Interviewer: The binder covers a surface of helix, strand and loop on a putative Se/S carrier protein-like domain-containing protein from Eubacteriales, possibly just one domain of it.

The target sequence is: MERNYMIITFSSTHQAIHFERLLLGRFAIEMIPTPRDITASCGLSLKFEKEDLSSILDALKAEDLSGKQLYEYIEEKQIRKMITIGWEDAYATKA

The starting antibody Fv, numbered sequentially along each chain, is: VH: EVQLQQSGPELEKPGASVKISCKASGYTFDYVIMNWVKQSNGKSLEWIGNILDEVDYISYNQKFKGRATLTVDKSSSTAYMQLKSLTSEDSAVYYCARSDLGDNPFYYWGQGTTLTVSS VL: DIQMTQSPASLSASVGETVTITCRASKNIFIKLAWYQQKQGKSPQLLVYNAKNLEEGVPSRFSGSGSGTQFSLKINSLQPEDFGSYYCQHLSFTSVTFGGGTKLEIK

Folding the sequences together gives this model.
């Protein structure tokens, strides 16, 4: 079974907490340790299901995205693939 | 096995401060969130706050903000909760409880510390 | 912040009966809810996490259900050791709240 989920990384704890508070109660999000295969200055990351990406992008439209990076993880039969997604590409694909 | 050992009972007067300790032992990996919980006789559990020292994060329940201070001493694997300006309403049992990052439940609880505030 | 409303506040039941305790969240918390049991004079102990997953060692007569804003803990065929207090908790890194508790007493 293929499972696609999204991760947002941050440059500071403050940024991570701000995003979590913005999305909490509106979307199924989870604060996780930043995956070890990602190099980031902050050890906190937000995880959510791929199905929510479009709606979460809408909720983040007015936010400063500098210092934050979006990743897609695709897991199937014990194989994990990580894709770095630029914010501009994410919003363009949404349209 | 993870164990949480709290300091013993406290008796204080109104207006005083108290500092309760919670020593962790056993094997632990990665990010440890230490939570503090108050339980008054006949009342529900109240979350006081948590601390995740690895990322310099501390959060407080608004009811306790300004009176409670959470700290960690990594060299002794001990978490502390200080509560100042005590009143009789602070008389309760206080727990430390560990959770892992990732919206996890409180898997491990200390034995509780009884605080009595009386004149 | 998200408020958790637990009911009933107290419940009397006999050994062998089946009981249900409910918990309502003020906002959608999806499946991010835990249940704890606290016996007299003891620390709380985890029973259920993520709404329906039983913690290791918890008897199968306990079951959790629900999602969104409505959740239940069901205890089938009550045993003497099941009497005590039960609490629900919203599972979140930054928004930790407990329900008011349910005291389960022997009838």
């Amino acid at each position: 079974m293929e499972r696609n989920y999204m991760i947002i990384t941050f440059s500071s704890t403050h940024q991570a907490i701000h995003f979590e508070r913005l999305l909490l109660g509106r979307f199924a999000i989870e604060m996780i340790p930043t995956p070890r295969d990602i190099t980031a200055s902050c050890g906190l990351s937000l995880k959510f299901e791929k199905e929510d990406l479009s709606s979460i992008l809408d909720a983040l439209k007015a936010e400063d995205l500098s210092g934050k990076q979006l990743y897609e993880y695709i897991e199937e039969k014990q194989i994990r693939k990580m894709i770095t997604i630029g914010w501009e590409d994410a919003y363009a694909t949404k349209a | 096995e993870v164990q949480l050992q709290q300091s013993g009972p406290e008796l204080e007067k109104p207006g005083a401060s108290v500092k309760i300790s919670c020593k962790a032992s056993g094997y632990t990996f990665d990010y440890v969130i230490m939570n503090w919980v108050k339980q008054s006789n006949g009342k529900s559990l109240e979350w006081i706050g948590n601390i995740l020292d690895e990322v310099d994060y501390i959060s407080y329940n608004q009811k306790f903000k300004g009176r409670a201070t959470l700290t960690v001493d990594k060299s002794s694997s001990t978490a502390y909760m200080q509560l100042k300006s005590l009143t009789s309403e602070d008389s309760a049992v206080y727990y430390c409880a560990r959770s892992d990052l990732g919206d996890n439940p409180f898997y491990y609880w200390g034995q509780g510390t009884t605080l009595t505030v009386s004149s | 912040d998200i408020q958790m409303t637990q009911s009933p506040a107290s419940l009397s039941a006999s050994v062998g009966e089946t009981v249900t305790i409910t918990c309502r969240a003020s906002k959608n918390i999806f499946i991010k809810l835990a249940w704890y049991q606290q016996k007299q004079g003891k620390s709380p102990q985890l029973l259920v996490y993520n709404a329906k997953n039983l913690e290791e060692g918890v008897p199968s007569r306990f079951s959790g259900s629900g999602s969104g804003t409505q959740f239940s803990l069901k205890i089938n065929s009550l045993q003497p050791e099941d009497f005590g207090s039960y609490y629900c908790q919203h599972l979140s890194f930054t928004s930790v709240t407990f329900g008011g508790g349910t005291k389960l007493e022997i009838k």

What lies on that surface?

Designer: The target's helical part presents Thr13, Ile17 and Glu20, a loop carries Arg26, Phe27 and Ala28, and the strands offer Glu30, Met31, Ile32, Pro33 and Leu44. All structures and effects on binding here are computed, not measured.

Interviewer: Each variant is compared with the parent, the best design so far. What does light Phe30 to Leu do?

Designer: It underperforms in silico. In CDR-L1, Phe30 rests against the target's Arg26, Phe27 and Ala28, and with leucine no reliable pose emerges. The flat ring may suit that loop better than a smaller, branched side chain.

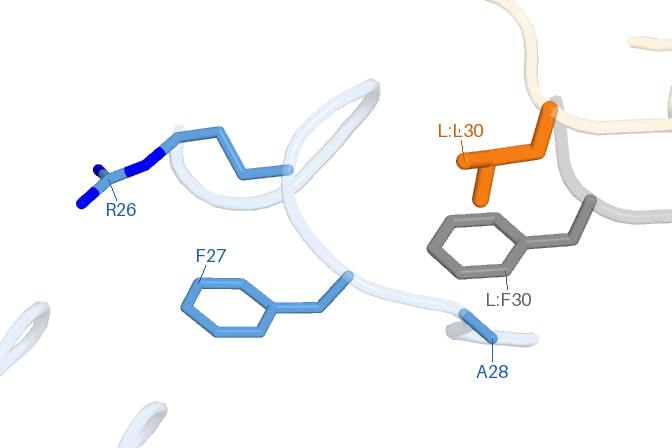
Light Phe30 to Leu beside target Arg26, Phe27 and Ala28, with the old side chain gray, the new one orange and the target's residues blue. These views use one predicted model apiece and draw its polar contacts as dashes; some don't hold up in repeat predictions, and the text doesn't count them.

Interviewer: And light Ser92 to Pro, in CDR-L3?

Designer: That outperforms the parent by a wide margin and is carried forward. Serine only grazes target Glu20 and Leu24, whereas proline packs against Leu24. Light Phe93 and Thr94 gain backbone hydrogen bonds to Glu20, and light Lys32 reaches target Glu30. Proline's ring probably holds the loop in a favorable shape.

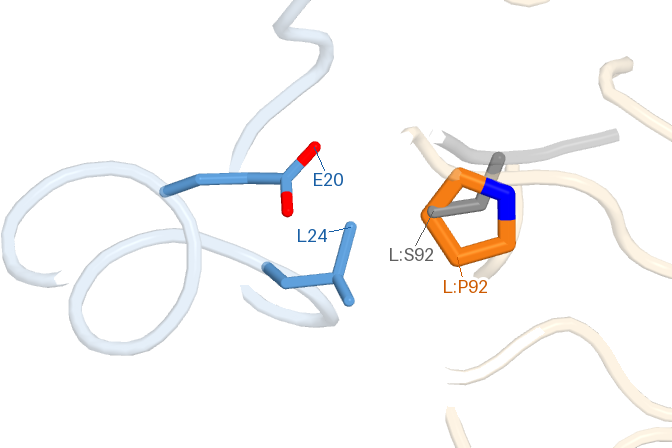
Light Ser92 to Pro, with target Glu20 and Leu24.

Interviewer: Next door, light Phe93 to His?

Designer: It underperforms badly. Phe93 sits against target Met31 and Leu44, and the histidine variant cannot be placed with confidence. A polar ring seems ill suited to those greasy neighbors.

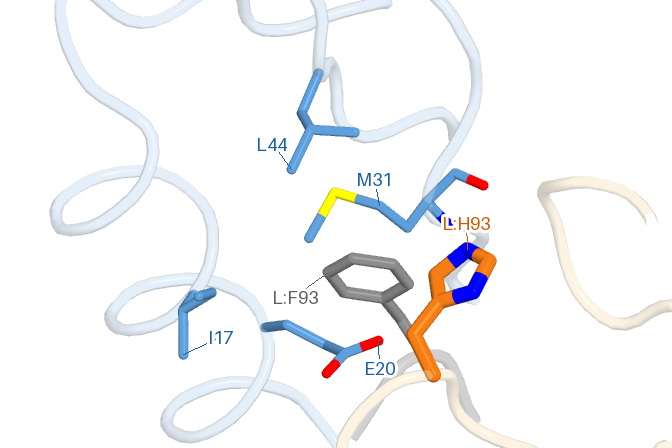
Light Phe93 to His, laid onto the parent's pose, with target Ile17, Glu20, Met31 and Leu44.

Interviewer: What about heavy Tyr57 to Glu, light Phe30 to Met and light Ser95 to Glu together?

Designer: The combination underperforms heavily, with no dependable pose. It removes the Tyr57 ring from target Thr13 and Ile17 and the Phe30 ring from the target loop, while Ser95 has no steady contact to lose. Lost packing or added negative charge could be responsible, but no edit can be singled out.

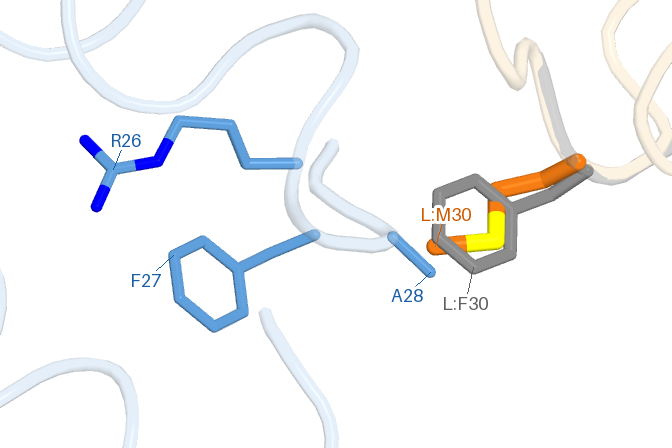
Light Phe30 to Met, laid onto the parent's pose, with target Arg26, Phe27 and Ala28.

Interviewer: How does light Thr94 to Ser fare?

Designer: It outperforms in silico and becomes the parent. Serine keeps threonine's contact with target Ile17 and its backbone and side-chain hydrogen bonding to Glu20. Light Phe93 now touches Ile17, and heavy Asp103 gains a hydrogen bond to the target's Met31 backbone. Dropping a methyl group may let the neighbors settle closer.

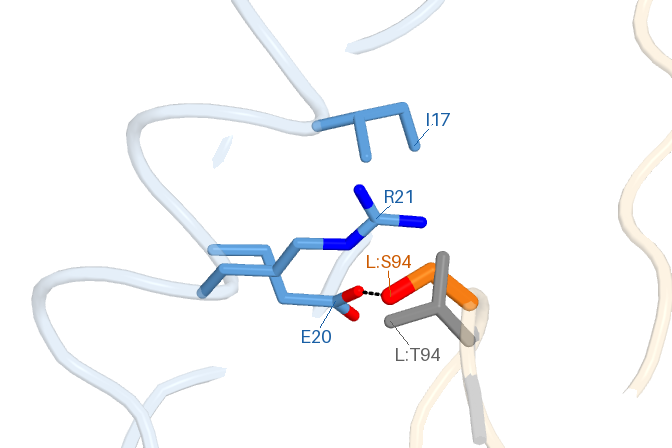
Light Thr94 to Ser, with target Ile17, Glu20 and Arg21.

Interviewer: Suppose we combine heavy Leu101 to Lys, light Phe30 to Trp and light Phe93 to Leu.

Designer: This variant underperforms. In CDR-H3, Leu101 covers target Met31, Ile32, Pro33 and Leu44, while lysine touches Gly43 and Leu44. Trp30 trades target Arg26 for Gly25, and Leu93 keeps phenylalanine's contacts. Despite some gains elsewhere, heavy Val55 loses packing and its backbone hydrogen bond to target Thr13. This variant alone cannot assign the blame.

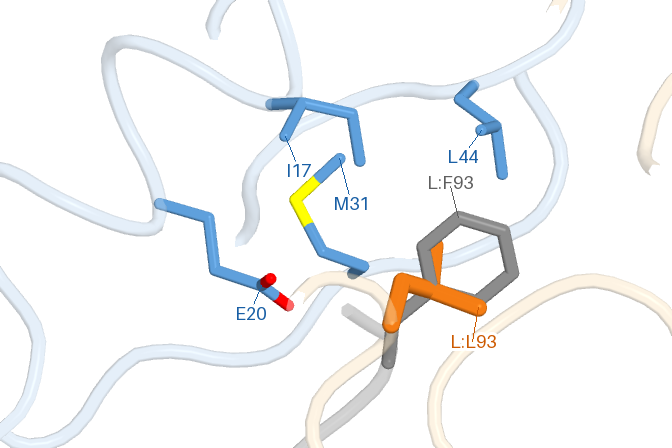
Light Phe93 to Leu, with target Ile17, Glu20, Met31 and Leu44.

Interviewer: And light Phe30 to Trp alone?

Designer: It also underperforms. The larger ring adds target Gly25 to the loop contacts, but light Lys32 leaves target Glu30, and heavy Val55 and Asp103 lose hydrogen bonds to Thr13 and Met31. The extra bulk may shift the whole antibody.

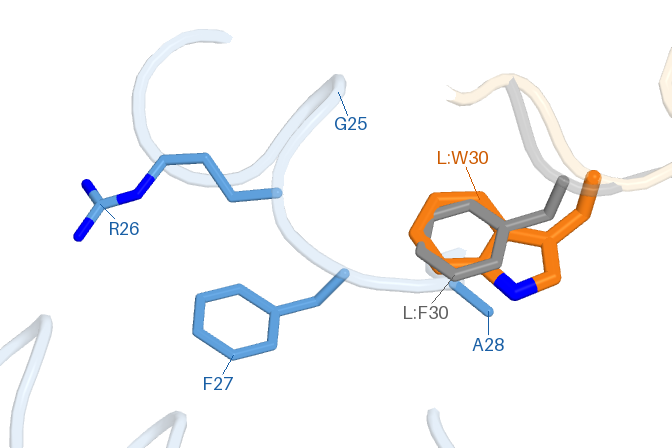
Light Phe30 to Trp, with target Gly25, Arg26, Phe27 and Ala28.

Interviewer: Heavy Leu101 to Lys by itself?

Designer: The variant underperforms its parent. Of leucine's hydrophobic partners, lysine keeps only Pro33. Heavy Gly102 loses its backbone hydrogen bond to target Met31, and heavy Val55 loses its hold on Thr13 and Leu44. In this setting, leucine appears to cover the strands better.

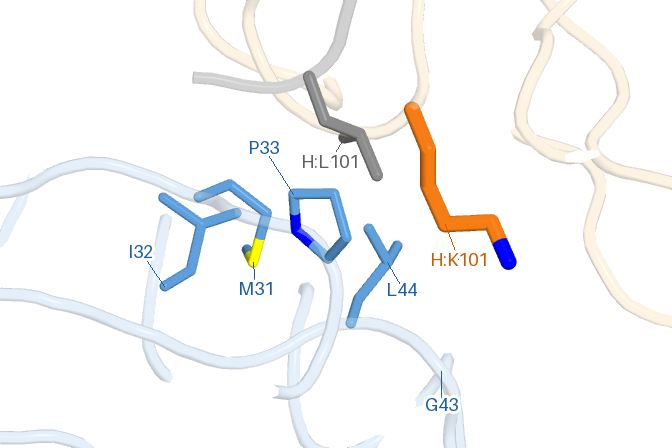
Heavy Leu101 to Lys, with target Met31, Ile32, Pro33, Gly43 and Leu44.

Interviewer: What happens with heavy Leu101 to Lys, light Asn28 to Tyr and light Phe93 to Leu?

Designer: Together they outperform the parent, and all three are carried forward. Asn28 only brushes target Gly25, but Tyr28 makes a backbone-to-backbone hydrogen bond with it and lies against Arg26, Phe27 and Ala28. Lys101 touches Pro33 and Leu44, and Leu93 preserves the old contacts. Heavy Asp103 pairs its backbone with that of target Met31, although heavy Val55 loses contacts. The new grip on the loop is a plausible cause, but Tyr28 is not tested alone.

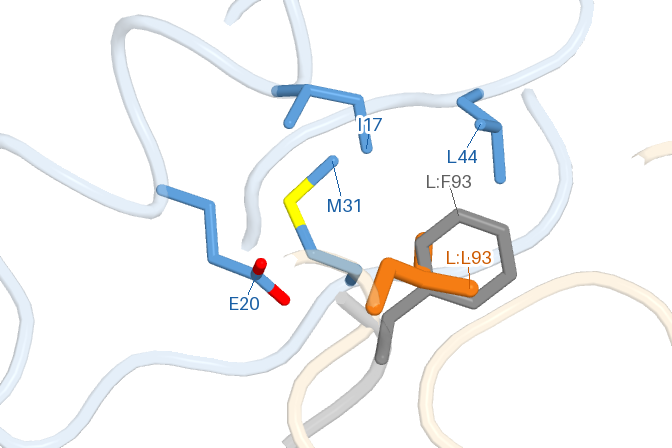
Light Phe93 to Leu, shown with target Ile17, Glu20, Met31 and Leu44.

Interviewer: How about heavy Gly102 to Leu?

Designer: It underperforms by a large margin. Glycine makes only glancing contact with the strands, while leucine packs against target Met31, Ile32, Pro33 and Leu44. Yet heavy Lys101 loses Leu44 and heavy Tyr57 loses target His14, so the new side chain may be pushing its neighbors away.

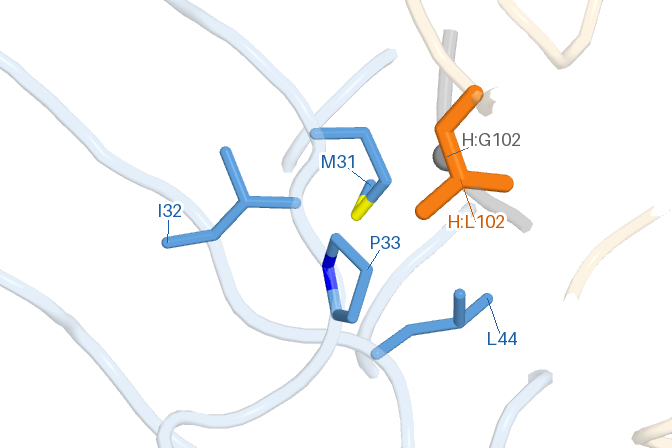
Heavy Gly102 to Leu, with target Met31, Ile32, Pro33 and Leu44.

Interviewer: And taking light Leu93 back to Phe?

Designer: The reversal underperforms, so leucine is preferred in this parent. Both touch target Ile17, Met31 and Leu44 and hydrogen-bond to Glu20 through the backbone. Light Ser94 shifts from target Arg21 to Ile17, but the contacts do not clearly explain the difference.

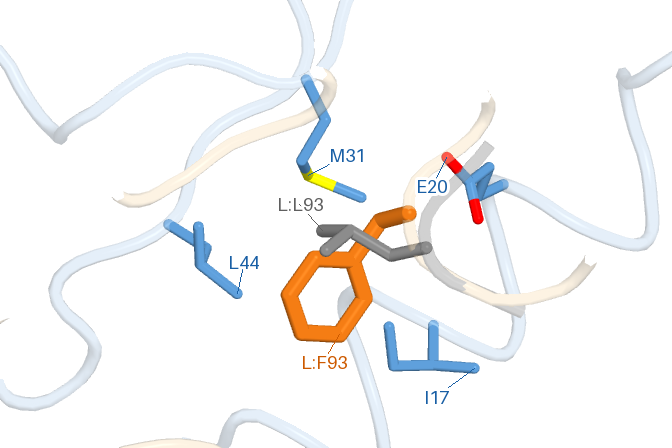
Light Leu93 to Phe, with target Ile17, Glu20, Met31 and Leu44.

Interviewer: What does heavy Asp56 to Ser do, in CDR-H2?

Designer: It performs about the same, and the parent stays. Neither residue contacts the target steadily, which probably explains the indifference.

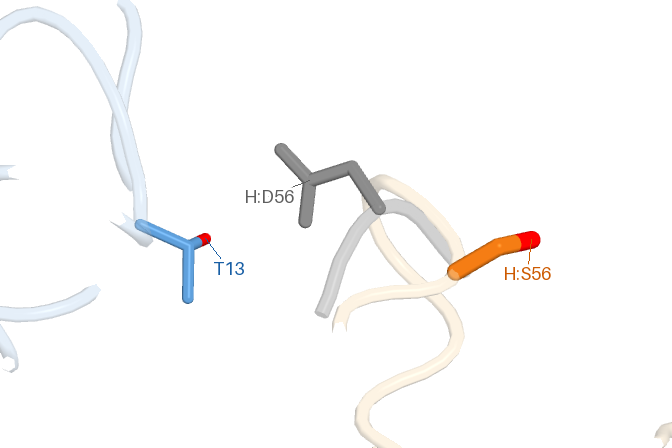
Heavy Asp56 to Ser, with target Thr13.

Interviewer: Light Ser94 to Arg?

Designer: It underperforms severely. Serine hydrogen-bonds to target Glu20 and rests against Arg21, while the arginine variant has no trustworthy pose. Glu20 offers an opposite charge, but the long side chain may lack room or be repelled by Arg21.

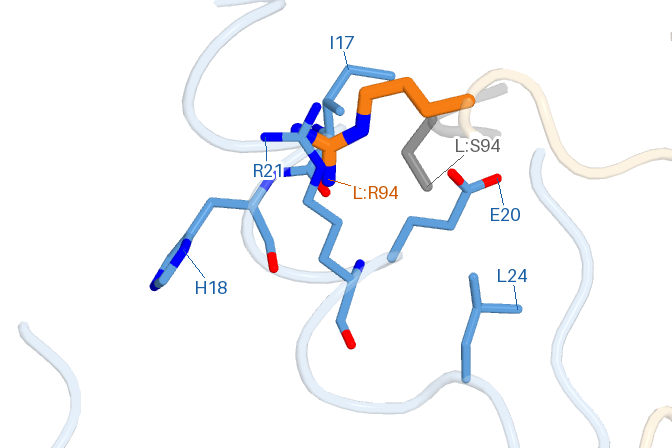
Light Ser94 to Arg, laid onto the parent's pose, with target Ile17, His18, Glu20, Arg21 and Leu24.

Interviewer: And heavy Gly102 to Asp?

Designer: In silico it underperforms greatly, and its placement is uncertain. Where glycine skims target Met31, Ile32 and Leu44, aspartate would bring both bulk and charge to a hydrophobic surface.

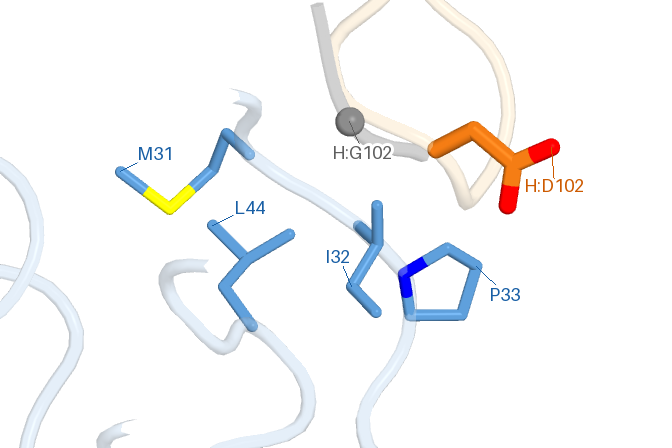
Heavy Gly102 to Asp, with target Met31, Ile32, Pro33 and Leu44.

Interviewer: How does light Ser94 to Lys compare with the parent?

Designer: Lysine underperforms by a long way, with no convincing pose to replace serine's hydrogen bonding to target Glu20. As with arginine, a long, positive side chain seems a poor match here.

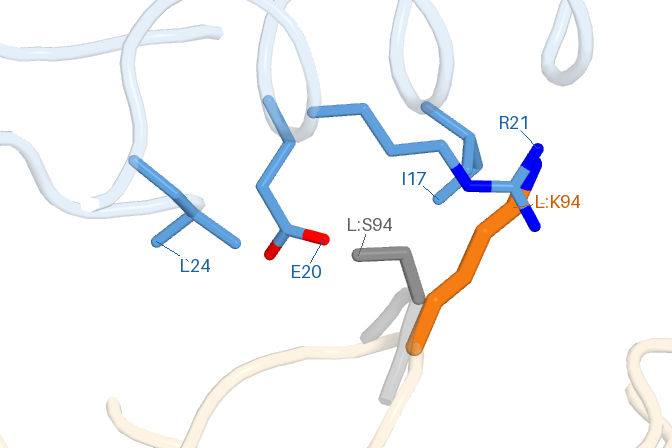
Light Ser94 to Lys, laid onto the parent's pose, with target Ile17, Glu20, Arg21 and Leu24.

Interviewer: What about heavy Gly102 to Ala?

Designer: It underperforms sharply. Alanine packs against target Met31, which glycine merely grazes, and the contacts reveal no obvious penalty. Taken with leucine and aspartate, this suggests that the loop needs glycine's tiny size or backbone freedom.

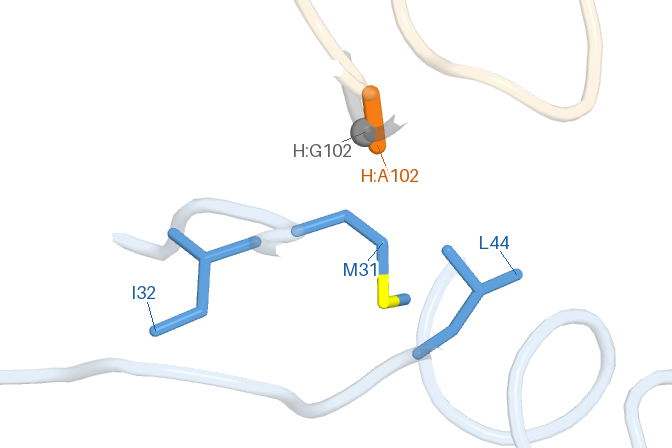
Heavy Gly102 to Ala, with target Met31, Ile32 and Leu44.

Interviewer: And heavy Lys101 to Phe?

Designer: It comes out roughly level, so lysine stays. Phenylalanine keeps target Leu44 and exchanges Pro33 for Gly43, suggesting that the positive charge is not essential.

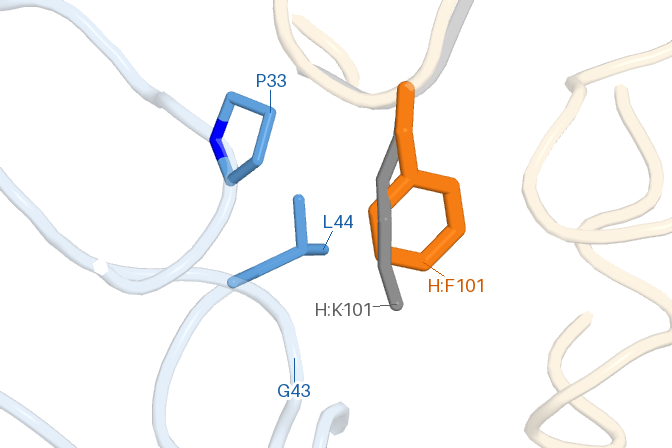
Heavy Lys101 to Phe, with target Pro33, Gly43 and Leu44.

Interviewer: Which design is best overall?

Designer: The one with heavy Lys101 and light Tyr28, Pro92, Leu93 and Ser94. It far outperforms the start in silico, and its interface is predicted with confidence.

Its sequence is: VH: EVQLQQSGPELEKPGASVKISCKASGYTFDYVIMNWVKQSNGKSLEWIGNILDEVDYISYNQKFKGRATLTVDKSSSTAYMQLKSLTSEDSAVYYCARSDKGDNPFYYWGQGTTLTVSS VL: DIQMTQSPASLSASVGETVTITCRASKYIFIKLAWYQQKQGKSPQLLVYNAKNLEEGVPSRFSGSGSGTQFSLKINSLQPEDFGSYYCQHLPLSSVTFGGGTKLEIK

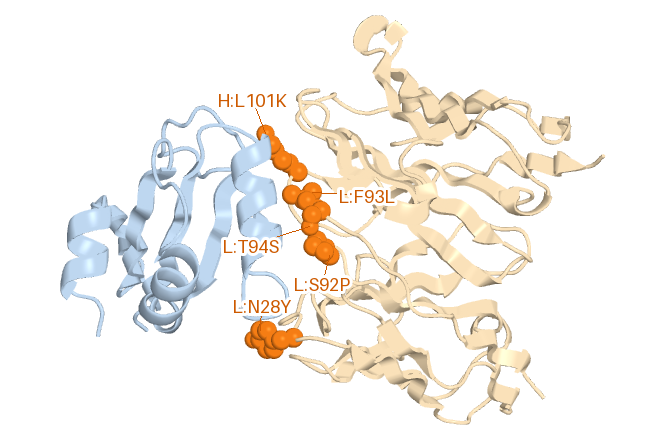
The final complex, with the target pale blue, the binder pale orange and the side chains that differ from the start as orange spheres.

Interviewer: So what does this target want from a binder?

Designer: The predictions favor a compact CDR-L3 against the helix: light Pro92 on target Leu24, hydrophobic Leu93 on Ile17, Met31 and Leu44, and small, hydroxyl-bearing Ser94 at Glu20. Along the target loop, the best design places aromatic light Tyr28 and Phe30, with light Lys32 forming a salt bridge to target Glu30. Heavy Tyr57 covers Thr13, His14 and Ile17, and heavy Asp103 hydrogen-bonds to the Met31 backbone despite like charges nearby at Glu20 and Glu30. Heavy 102 is best left as glycine, while heavy 56 and 101 tolerate some change. The predictions argue against histidine at light 93, long positive side chains at light 94, leucine or tryptophan at light 30, and added bulk that gains contacts locally while loosening them elsewhere.